Interviewer: The target is a DUF4398 domain-containing protein from Thalassolituus, and the binder is a nanobody. Both are numbered sequentially along the chains shown.
Target sequence: MFRPKNITIPLSLMIFLSACTEEIAGDVKLTDFQTIPSQILVCAETHRQYGEMFEAAIEYKLDDLDFLEQHAEKNKQYAKVFYRIFDGYDQIERENAEEETEEYTSMIKKRRPEEIAAMSQNCLWLLIETTPSQ
Starting nanobody, the first template: QVQLVESGGGLVQAGGSLRLSCAASGFTFSILAAAWYRQAPGKEREWVAAILVATGRIRYADSVKGRFTISRDNAKNTVYLQMNSLKPEDTAVYYCNVYAITRSAELIDYWGQGTQVTVSA

Structure prediction before any mutation:
Amino acid sequence: MFRPKNITIPLSLMIFLSACTEEIAGDVKLTDFQTIPSQILVCAETHRQYGEMFEAAIEYKLDDLDFLEQHAEKNKQYAKVFYRIFDGYDQIERENAEEETEEYTSMIKKRRPEEIAAMSQNCLWLLIETTPSQ
Amino acid sequence: QVQLVESGGGLVQAGGSLRLSCAASGFTFSILAAAWYRQAPGKEREWVAAILVATGRIRYADSVKGRFTISRDNAKNTVYLQMNSLKPEDTAVYYCNVYAITRSAELIDYWGQGTQVTVSA
């Protein structure tokens, strides 16, 4: 009884539950990190690792292949955007960000999928809010 | 060539409704988000509503919550703003704004030329 769409239901449900509450149990907030470079690095690593989780789901055929491929590619692309921004900071800023965020980033894949999805969403809002308007 | 075409503006009496559309074409990039801004005469441009295309998550400015609804039609590549219970203070030029990610992982945004909304007492 493999129903690949059941995996997508948990992801959609996670997003819905996050929208229905102001606080997500057990979630680290992006603003818990002290600096913008730290927040950008958390966002880069969140999307990179989330994309790897979708790639693993492809390997084990856990859901609709088109859905998994789209999400793996999308998260990989977002990770590249955040790393491009992060690589623009100076070396001291990057090193401080790596130190501040290491505990969190080393444990991302061990978090519940809904927590990862909530962080990803807040990262996308951060990206829009911090991008210079023309 | 990327184009954003706004439509649906016009003159309406207070309490009325309008539906704005923003049709996007010519995108070869992934669309991240779409937003509506407005600018009243003599005022700075202000954010009204936004939708993250990837997640469907929506945010509204406090001044429009409960009256305005942003939505998207993926098949038509069009973003909408349903404006209900309109007030004279909603009078402004409304601008569509789309954020896209290039193949080189750069975030860029595009703006429409605007559509006028006038709400009479």
């Amino acid at each position: 009884m493999f129903r690949p769409k059941n995996i997508t239901i948990p992801l959609s449900l996670m997003i819905f539950l996050s929208a229905c509450t102001e606080e997500i149990a057990g979630d680290v907030k992006l603003t818990d990190f002290q600096t913008i470079p730290s927040q950008i690095l958390v966002c880069a690593e969140t999307h990179r690792q989330y994309g790897e989780m979708f790639e693993a789901a492809i390997e084990y055929k856990l859901d609709d292949l088109d859905f998994l491929e789209q999400h793996a590619e999308k998260n990989k692309q977002y990770a590249k955007v955040f790393y491009r921004i992060f690589d623009g900071y100076d070396q001291i800023e990057r090193e401080n960000a790596e130190e501040e965020t290491e505990e969190y980033t080393s444990m991302i894949k061990k978090r519940r999928p809904e927590e990862i999805a909530a962080m990803s969403q807040n990262c996308l809002w951060l990206l829009i809010e911090t991008t210079p308007s023309q | 060539q990327v184009q954003l075409v706004e439509s649906g503006g016009g003159l309406v009496q207070a309490g009325g409704s309008l539906r704005l559309s923003c049709a996007a074409s010519g995108f070869t990039f992934s669309i991240l988000a779409a937003a509506w801004y407005r600018q009243a005469p003599g005022k700075e441009r202000e954010w009204v509503a936004a939708i993250l295309v990837a997640t469907g998550r929506i945010r509204y400015a406090d001044s429009v919550k409960g009256r305005f609804t942003i939505s998207r039609d993926n098949a038509k590549n069009t973003v909408y703003l349903q404006m209900n219970s309109l007030k004279p203070e909603d009078t402004a030029v409304y601008y569509c704004n789309v954020y896209a990610i290039t193949r080189s992982a750069e975030l860029i945004d595009y703006w429409g030329q605007g559509t006028q909304v006038t709400v009479s007492a």
Nobody has measured binding here; every structure and every effect we discuss is computed by a structure prediction model.
Does p.Leu52Val + p.Arg57Thr + p.Asp109His reduce how well the binder holds onto the target?

Designer: In the template, Leu52 and Arg57 sit in CDR2. Leu52 packs against the target's Leu124, Trp125 and Ile128, while Arg57 lies on its Gln121. Asp109, in CDR3, only grazes target residues Ser133 and Gln134. Yes, the predicted hold is greatly reduced, and the template stays as it was. The model no longer settles on a reliable placement, so there are no new contacts to read. Valine is smaller than leucine and may fill the nonpolar patch less well, but the three mutations can't be separated.

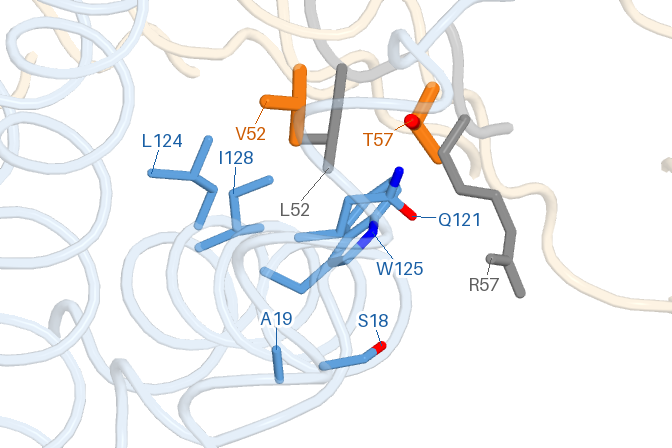
Close-up of p.Leu52Val and p.Arg57Thr, with the old side chains in gray, the new ones in orange and target residues, including Gln121, Leu124, Trp125 and Ile128, in blue. Throughout, dashed lines are the polar contacts of just the one model drawn; a bond that most other predictions lack is treated as absent in the text.

Interviewer: Any binding penalty from p.Ala105Tyr + p.Leu107Val?

Designer: Both positions are in CDR3. Ala105 rests on the target's Lys80 and Val81, and Leu107 on its Leu127 and Thr131. None is predicted; it's a large bonus, and this variant becomes the template. Tyr105 keeps both of alanine's contacts and adds target Gln77, while Val107 covers the same two residues as leucine did. The binder's Ser30 also gains a hydrogen bond to Gln77. The likely reason is the broader surface of the tyrosine, though the two mutations arrive together.

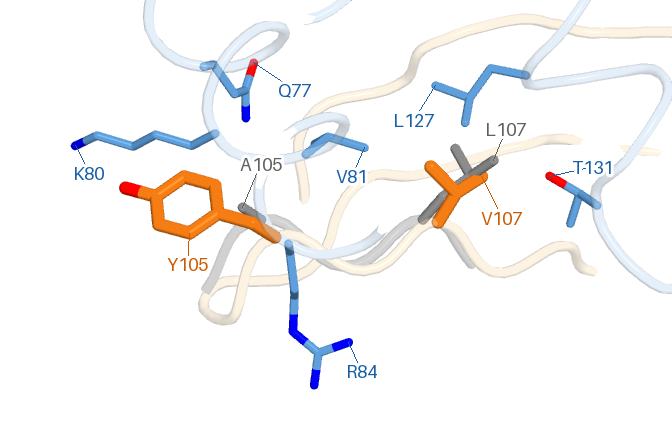
Close-up of p.Ala105Tyr and p.Leu107Val beside target residues Gln77, Lys80, Val81, Leu127 and Thr131.

Interviewer: Is p.Ser30Asn + p.Tyr99Thr an upgrade?

Designer: Ser30, in CDR1, hydrogen-bonds to the target's Gln77. Tyr99, in CDR3, packs against Ile128 and Thr131 of the target. No, it's predicted to be a steep downgrade, so the template is unchanged. Asn30 loses the hydrogen bond and merely brushes Gln77, and Thr99 keeps only a faint touch on Thr131. Leu52 picks up packing on Ile128, which evidently doesn't compensate. Threonine probably offers too little surface to replace tyrosine here, but the loss at position 30 may matter as well.

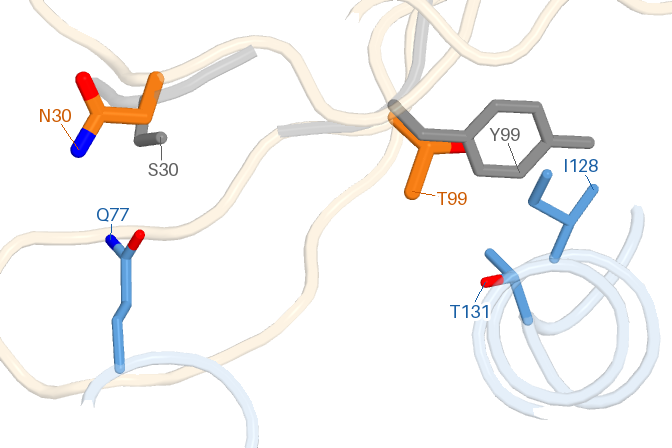
Close-up of p.Tyr99Thr and p.Ser30Asn beside target residues Gln77, Ile128 and Thr131.

Interviewer: For the p.Ala54Leu + p.Arg57Gly + p.Tyr99Lys + p.Asp109Asn variant, indicate the direction of any change in binding to the target.

Designer: Ala54, in CDR2, packs on the target's Lys74. Arg57 now both packs on and hydrogen-bonds to Gln121. Tyr99 covers Ile128 and Thr131, and Asp109 lightly meets Pro132, Ser133 and Gln134. Upward: predicted binding plainly improves, and all four mutations enter the template. Leu54 spreads over target residues Gln70, His71, Lys74 and Tyr78. Gly57 leaves only slight contact with Gln121 and Trp125, Lys99 still packs on Ile128, and Asn109 stays loosely placed near Thr131, Pro132 and Ser133. Elsewhere, the binder's Tyr37 hydrogen-bonds to Ser133, Thr55 to Gln121, and Trp111 packs on Ser133. The larger nonpolar side chain at 54 is a plausible contributor, but no single mutation can take the credit.

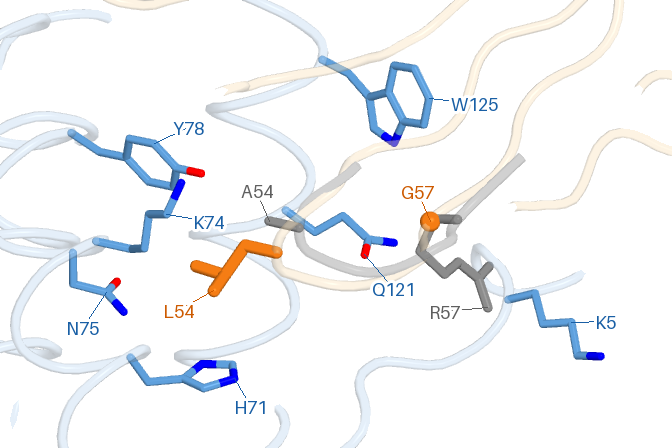
Close-up of p.Arg57Gly and p.Ala54Leu beside target residues His71, Lys74, Tyr78, Gln121 and Trp125.

Interviewer: Describe the change in predicted affinity resulting from p.Ala33Val + p.Thr55Asn.

Designer: Ala33, in CDR1, packs on the target's Ile128, and Thr55, in CDR2, hydrogen-bonds to its Gln121. Predicted affinity falls, and the template stays. Val33 still packs on Ile128, but Asn55 loses the hydrogen bond and makes only marginal contact with Gln121. That lost polar contact is the visible difference and may explain the drop, although valine's extra bulk could also play a part.

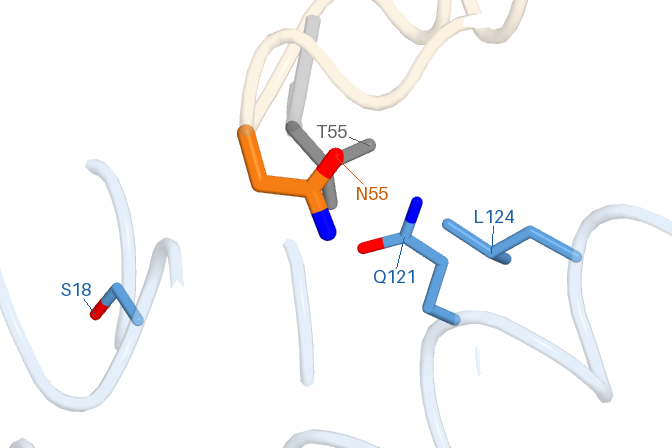
Close-up of p.Thr55Asn beside target residues Gln121 and Leu124.

Interviewer: Does p.Leu52Ile + p.Gly57Trp + p.Arg59Lys + p.Ser104Val weaken the binder's grip?

Designer: Leu52 now packs on the target's Gln121, Leu124, Trp125 and Ile128, and Gly57 lightly meets Gln121 and Trp125. Arg59, also in CDR2, packs on Trp125 and forms a salt bridge with Glu129. Ser104, in CDR3, uses its backbone to hydrogen-bond to the target's Arg84. Yes, the predicted grip is weaker, and the template holds. Ile52 keeps only Leu124 and Ile128, while Trp57 packs on Gln121. Lys59 preserves its packing and salt bridge, as expected from its matching charge, and Val104 keeps the backbone hydrogen bond. Tyr37 loses its hydrogen bond to Ser133. The bulky tryptophan may disturb its surroundings, but the contacts don't single out a cause.

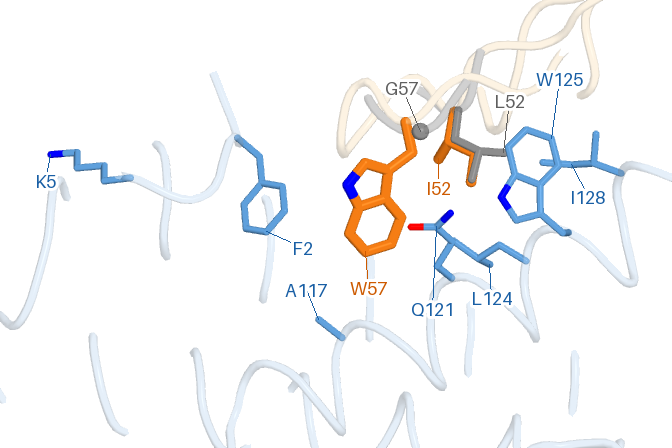
Close-up of p.Leu52Ile and p.Gly57Trp beside target residues Gln121, Leu124, Trp125 and Ile128.

Interviewer: Is there a binding cost to p.Ser30Leu + p.Arg59Asn + p.Tyr105Gly?

Designer: Ser30 hydrogen-bonds to the target's Lys74 and Gln77. Arg59 packs on Trp125 and pairs with Glu129. Tyr105 packs on Gln77, Lys80 and Val81, with a hydrogen bond to Lys80. Yes, a heavy predicted cost; the template remains. Leu30 packs on Lys74, Gln77 and Tyr78 instead of hydrogen-bonding. Asn59 still packs on Trp125 but has no salt bridge, and Gly105 is left with slight contact to Val81 and Arg84. Losing both the charge at 59 and the aromatic side chain at 105 probably hurts, in proportions this variant can't reveal.

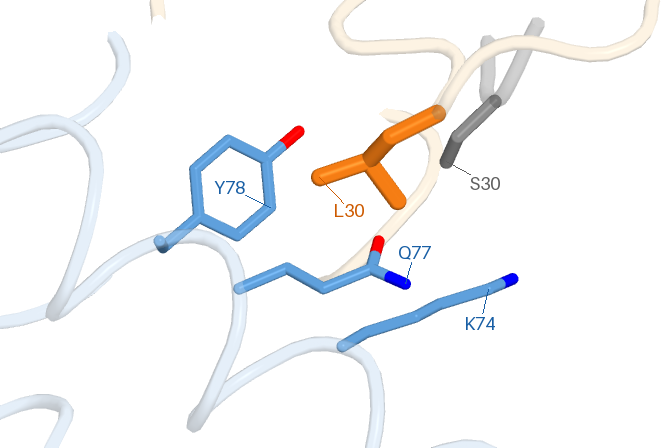
Close-up of p.Ser30Leu beside target residues Lys74, Gln77 and Tyr78.

Interviewer: Would p.Ala33Ser + p.Leu52Ile + p.Ser104Asp count as an upgrade?

Designer: Ala33 packs on the target's Ile128. Leu52 covers Gln121, Leu124, Trp125 and Ile128, and Ser104 makes its backbone hydrogen bond to Arg84. Yes, a plain upgrade by prediction, and all three mutations join the template. The listed contacts at these positions are all retained: Ser33 on Ile128, Ile52 on the same four residues, and Asp104 through its backbone to Arg84. Tyr37 loses its hydrogen bond to Ser133. The contacts therefore don't explain the gain; a negative charge near Arg84 is one possible help.

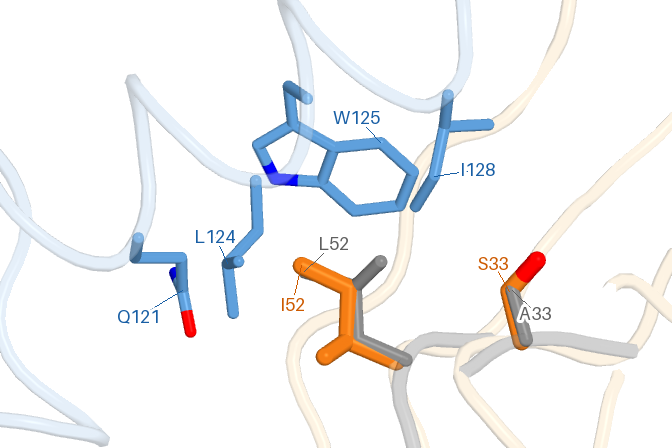
Close-up of p.Leu52Ile and p.Ala33Ser beside target residues Gln121, Leu124, Trp125 and Ile128.

Interviewer: Which way does predicted binding move with p.Ile31Arg + p.Lys99Tyr?

Designer: Ile31, in CDR1, has only a light touch on the target's Lys74, and Lys99 packs on its Ile128. Downward, and sharply; the template stays. The model finds no dependable placement for this variant, so its contacts can't be described. Arg31 would put a positive charge near the positively charged Lys74, a plausible source of repulsion. Tyr99 was present in an earlier template, but its effect in this setting isn't isolated.

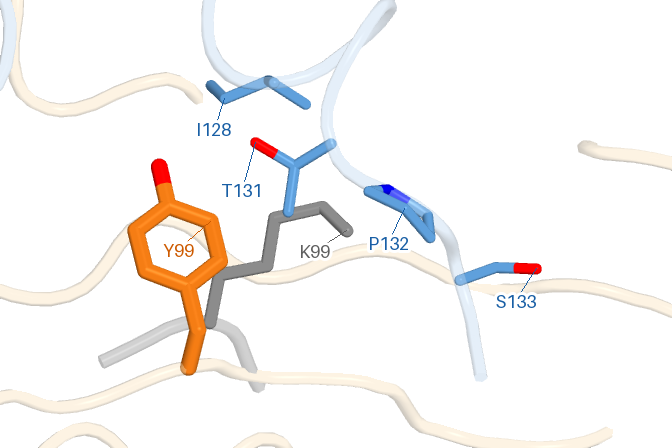
Close-up of p.Lys99Tyr, with the variant laid onto the earlier design's pose, beside target residues Ile128, Thr131, Pro132 and Ser133.

Interviewer: What happens to predicted affinity with p.Ser33Thr + p.Leu54Ser?

Designer: Ser33 packs on the target's Ile128, and Leu54 spans Gln70, His71, Lys74 and Tyr78. Predicted affinity falls, leaving the template alone. Thr33 still packs on Ile128, but Ser54 trades leucine's packing for one hydrogen bond to Tyr78. Leu32 also loses Ile128, and Ile52 loses Gln121, while Tyr37 regains its hydrogen bond to Ser133. The smaller, polar serine probably can't replace leucine's nonpolar coverage, though Thr33 may contribute.

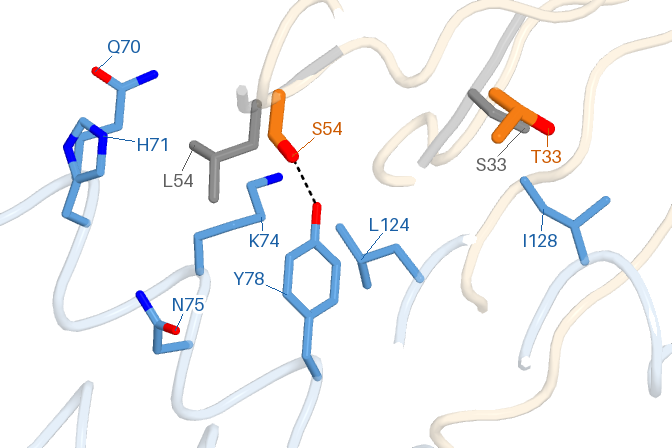
Close-up of p.Leu54Ser and p.Ser33Thr beside target residues Gln70, His71, Lys74, Tyr78 and Ile128.

Interviewer: Does p.Arg103Asp + p.Tyr105Phe loosen the hold?

Designer: Arg103, in CDR3, has no lasting contact with the target, and Tyr105 packs on Gln77, Lys80 and Val81. No, the predicted hold is essentially unaffected, and the template is kept. Asp103 is equally detached, and Phe105 packs on the same three residues. Ile31 gains a backbone hydrogen bond to Lys74 without a clear benefit. The aromatic ring seems to matter more at 105 than tyrosine's hydroxyl.

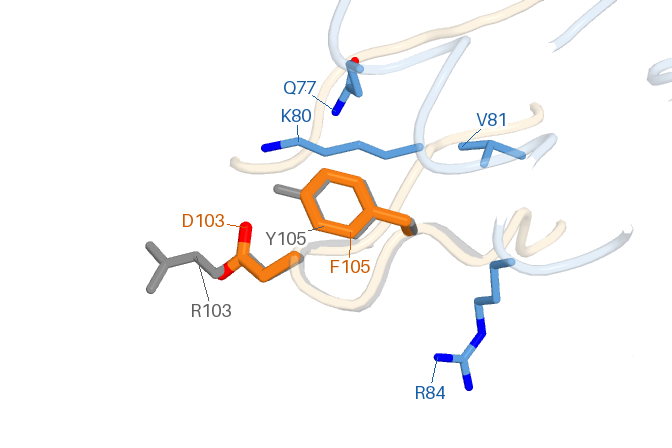
Close-up of p.Tyr105Phe and p.Arg103Asp beside target residues Gln77, Lys80, Val81 and Arg84.

Interviewer: Any penalty from p.Ile58Trp + p.Tyr105Trp + p.Val107Ser?

Designer: Ile58, in CDR2, lightly meets the target's Trp125. Tyr105 has its usual three partners, and Val107 packs on Leu127 and Thr131. Yes, a predicted penalty, so the template stands. Trp58 gains little contact, and Trp105 keeps all three partners, but Ser107 has no steady contact left. Ile101 loses Gln77, and Asn109 loses its hydrogen bond to the backbone of Pro132. Small, polar serine is probably a poor match for Leu127, though the tryptophans may add to the damage.

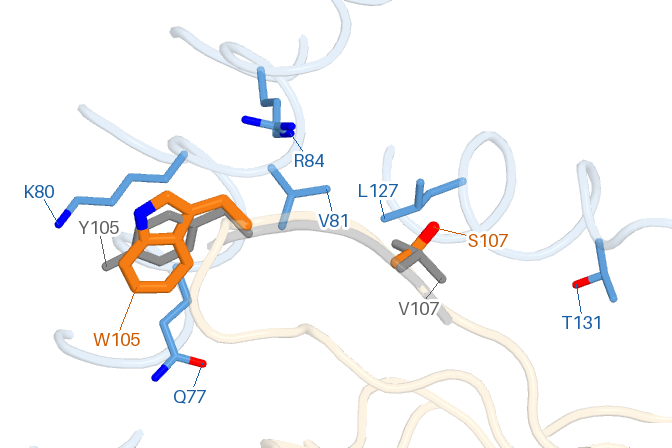
Close-up of p.Tyr105Trp and p.Val107Ser beside target residues Gln77, Lys80, Val81, Leu127 and Thr131.

Interviewer: Is p.Thr55Ile + p.Arg59Glu + p.Asp104Pro + p.Tyr105Leu an upgrade?

Designer: Thr55 hydrogen-bonds to the target's Gln121, and Arg59 packs on Trp125 and pairs with Glu129. Asp104 makes its backbone hydrogen bond to Arg84, and Tyr105 packs on Gln77, Lys80 and Val81. No, a severe downgrade is predicted, and the template survives. No trustworthy placement emerges, so the new contacts are unknown. Glu59 would bring a negative charge toward the negatively charged Glu129, which probably works against binding, but four mutations share this result.

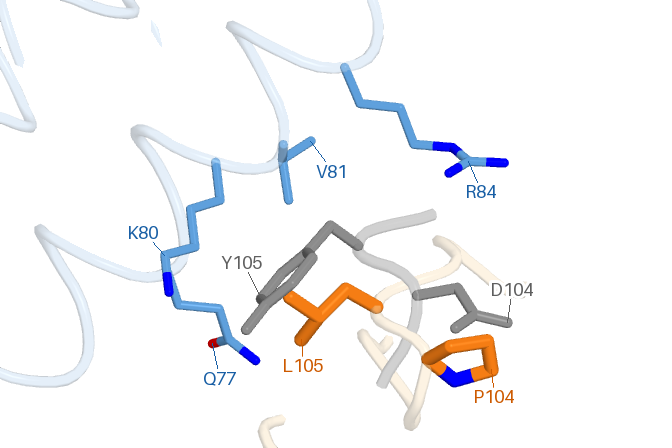
Close-up of p.Tyr105Leu and p.Asp104Pro, with the variant laid onto the earlier design's pose, beside target residues Gln77, Lys80, Val81 and Arg84.

Interviewer: In which direction does p.Ile52Thr + p.Ile58Arg + p.Val107Ala push predicted binding?

Designer: Ile52 packs on the target's Gln121, Leu124, Trp125 and Ile128. Ile58 lies near Trp125, and Val107 covers Leu127 and Thr131. Downward, by a large margin; the template doesn't change. Thr52 keeps Leu124 and Trp125 only, Arg58 still has just a light touch on Trp125, and Ala107 retains Thr131 but not Leu127. Reduced nonpolar coverage at 52 and 107 is the likely theme, with the effect of Arg58 unresolved.

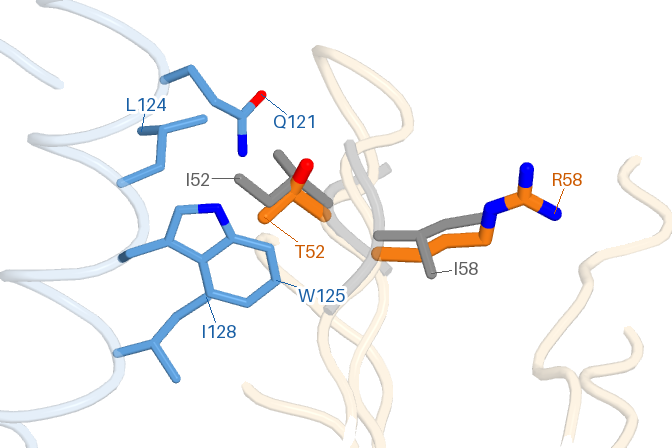
Close-up of p.Ile52Thr and p.Ile58Arg beside target residues Gln121, Leu124, Trp125 and Ile128.

Interviewer: How does predicted affinity respond to p.Leu32Phe + p.Asn109Lys?

Designer: Leu32, in CDR1, packs on the target's Tyr78, Leu127 and Ile128. Asn109 packs on Ser133 and hydrogen-bonds to the backbone of Pro132. Predicted affinity falls, and the template stays put. Phe32 actually adds Leu124 to its partners, and Lys109 keeps both of asparagine's interactions. Ile52 does lose Gln121, but the contacts don't really account for the decline.

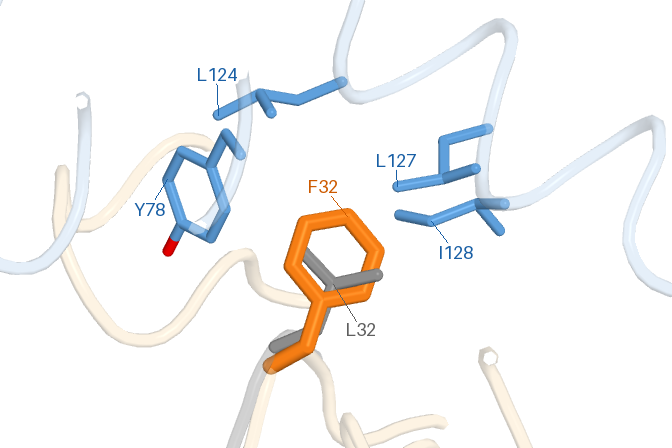
Close-up of p.Leu32Phe beside target residues Tyr78, Leu124, Leu127 and Ile128.

Interviewer: Does p.Ile31Val + p.Tyr105Phe reduce the hold on the target?

Designer: Ile31 lightly touches the target's Lys74, and Tyr105 packs on Gln77, Lys80 and Val81. No, the predicted hold is about the same, so the template isn't replaced. Val31 keeps its light touch, and Phe105 keeps all three partners. Both mutations preserve nonpolar or aromatic character, which fits the flat result.

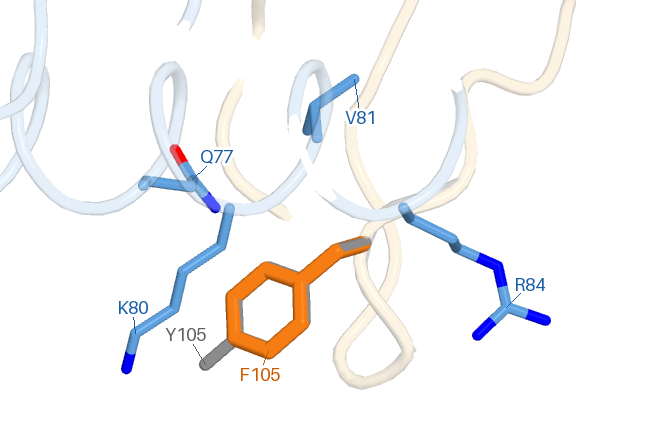
Close-up of p.Tyr105Phe beside target residues Gln77, Lys80, Val81 and Arg84.

Interviewer: Which design finishes as the best?

Designer: The variant that brought in Ser33, Ile52 and Asp104, on top of the earlier accepted mutations. It is predicted to bind far better than the starting nanobody.
Final sequence: QVQLVESGGGLVQAGGSLRLSCAASGFTFSILSAAWYRQAPGKEREWVAAIIVLTGGIRYADSVKGRFTISRDNAKNTVYLQMNSLKPEDTAVYYCNVKAITRDYEVINYWGQGTQVTVSA

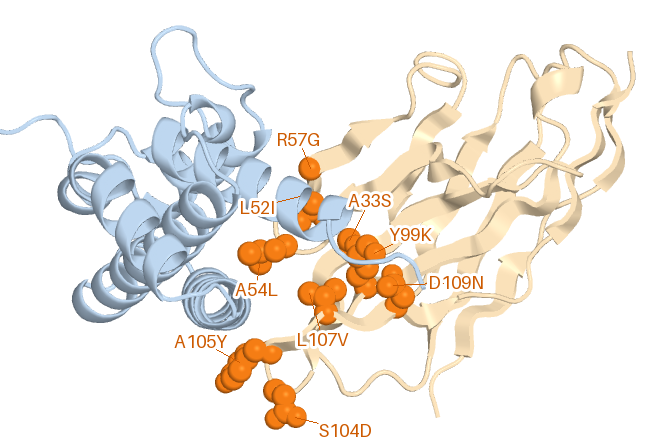
The whole final complex, with the target in pale blue, the binder in pale orange and the side chains that differ from the start as orange spheres.

Interviewer: So what does this target want from a binder?

Designer: The predictions favor nonpolar coverage of its helices, framed by well-placed polar and charged contacts. In CDR2, position 52 favors leucine or isoleucine against Leu124, Trp125 and Ile128; variants with valine or threonine there do poorly, always alongside other mutations. Leucine at 54 suits the patch around His71, Lys74 and Tyr78 better than serine appears to. Threonine at 55 offers a hydrogen bond to Gln121, and a positive charge at 59 answers Glu129. Arginine is the safest choice there: lysine keeps the salt bridge, but only in a variant that loses ground.

In CDR3, position 105 wants an aromatic side chain over Gln77, Lys80 and Val81. Tyrosine and phenylalanine look interchangeable, while tryptophan is unproven and glycine or leucine appears only in much weaker variants. Position 107 favors valine against Leu127 and Thr131, rather than serine or alanine. Glu106 pairs with Arg84 throughout, and aspartate at 104 may add to that match. Lysine is accepted at 99, but threonine looks risky.

In CDR1, leucine at 32 and serine at 30 and 33 are sensible to keep. Avoid adding positive charge near Lys74 or negative charge near Glu129, and avoid shrinking the nonpolar side chains that cover the helices. Since most mutations were tested in groups, these are leanings rather than settled rules.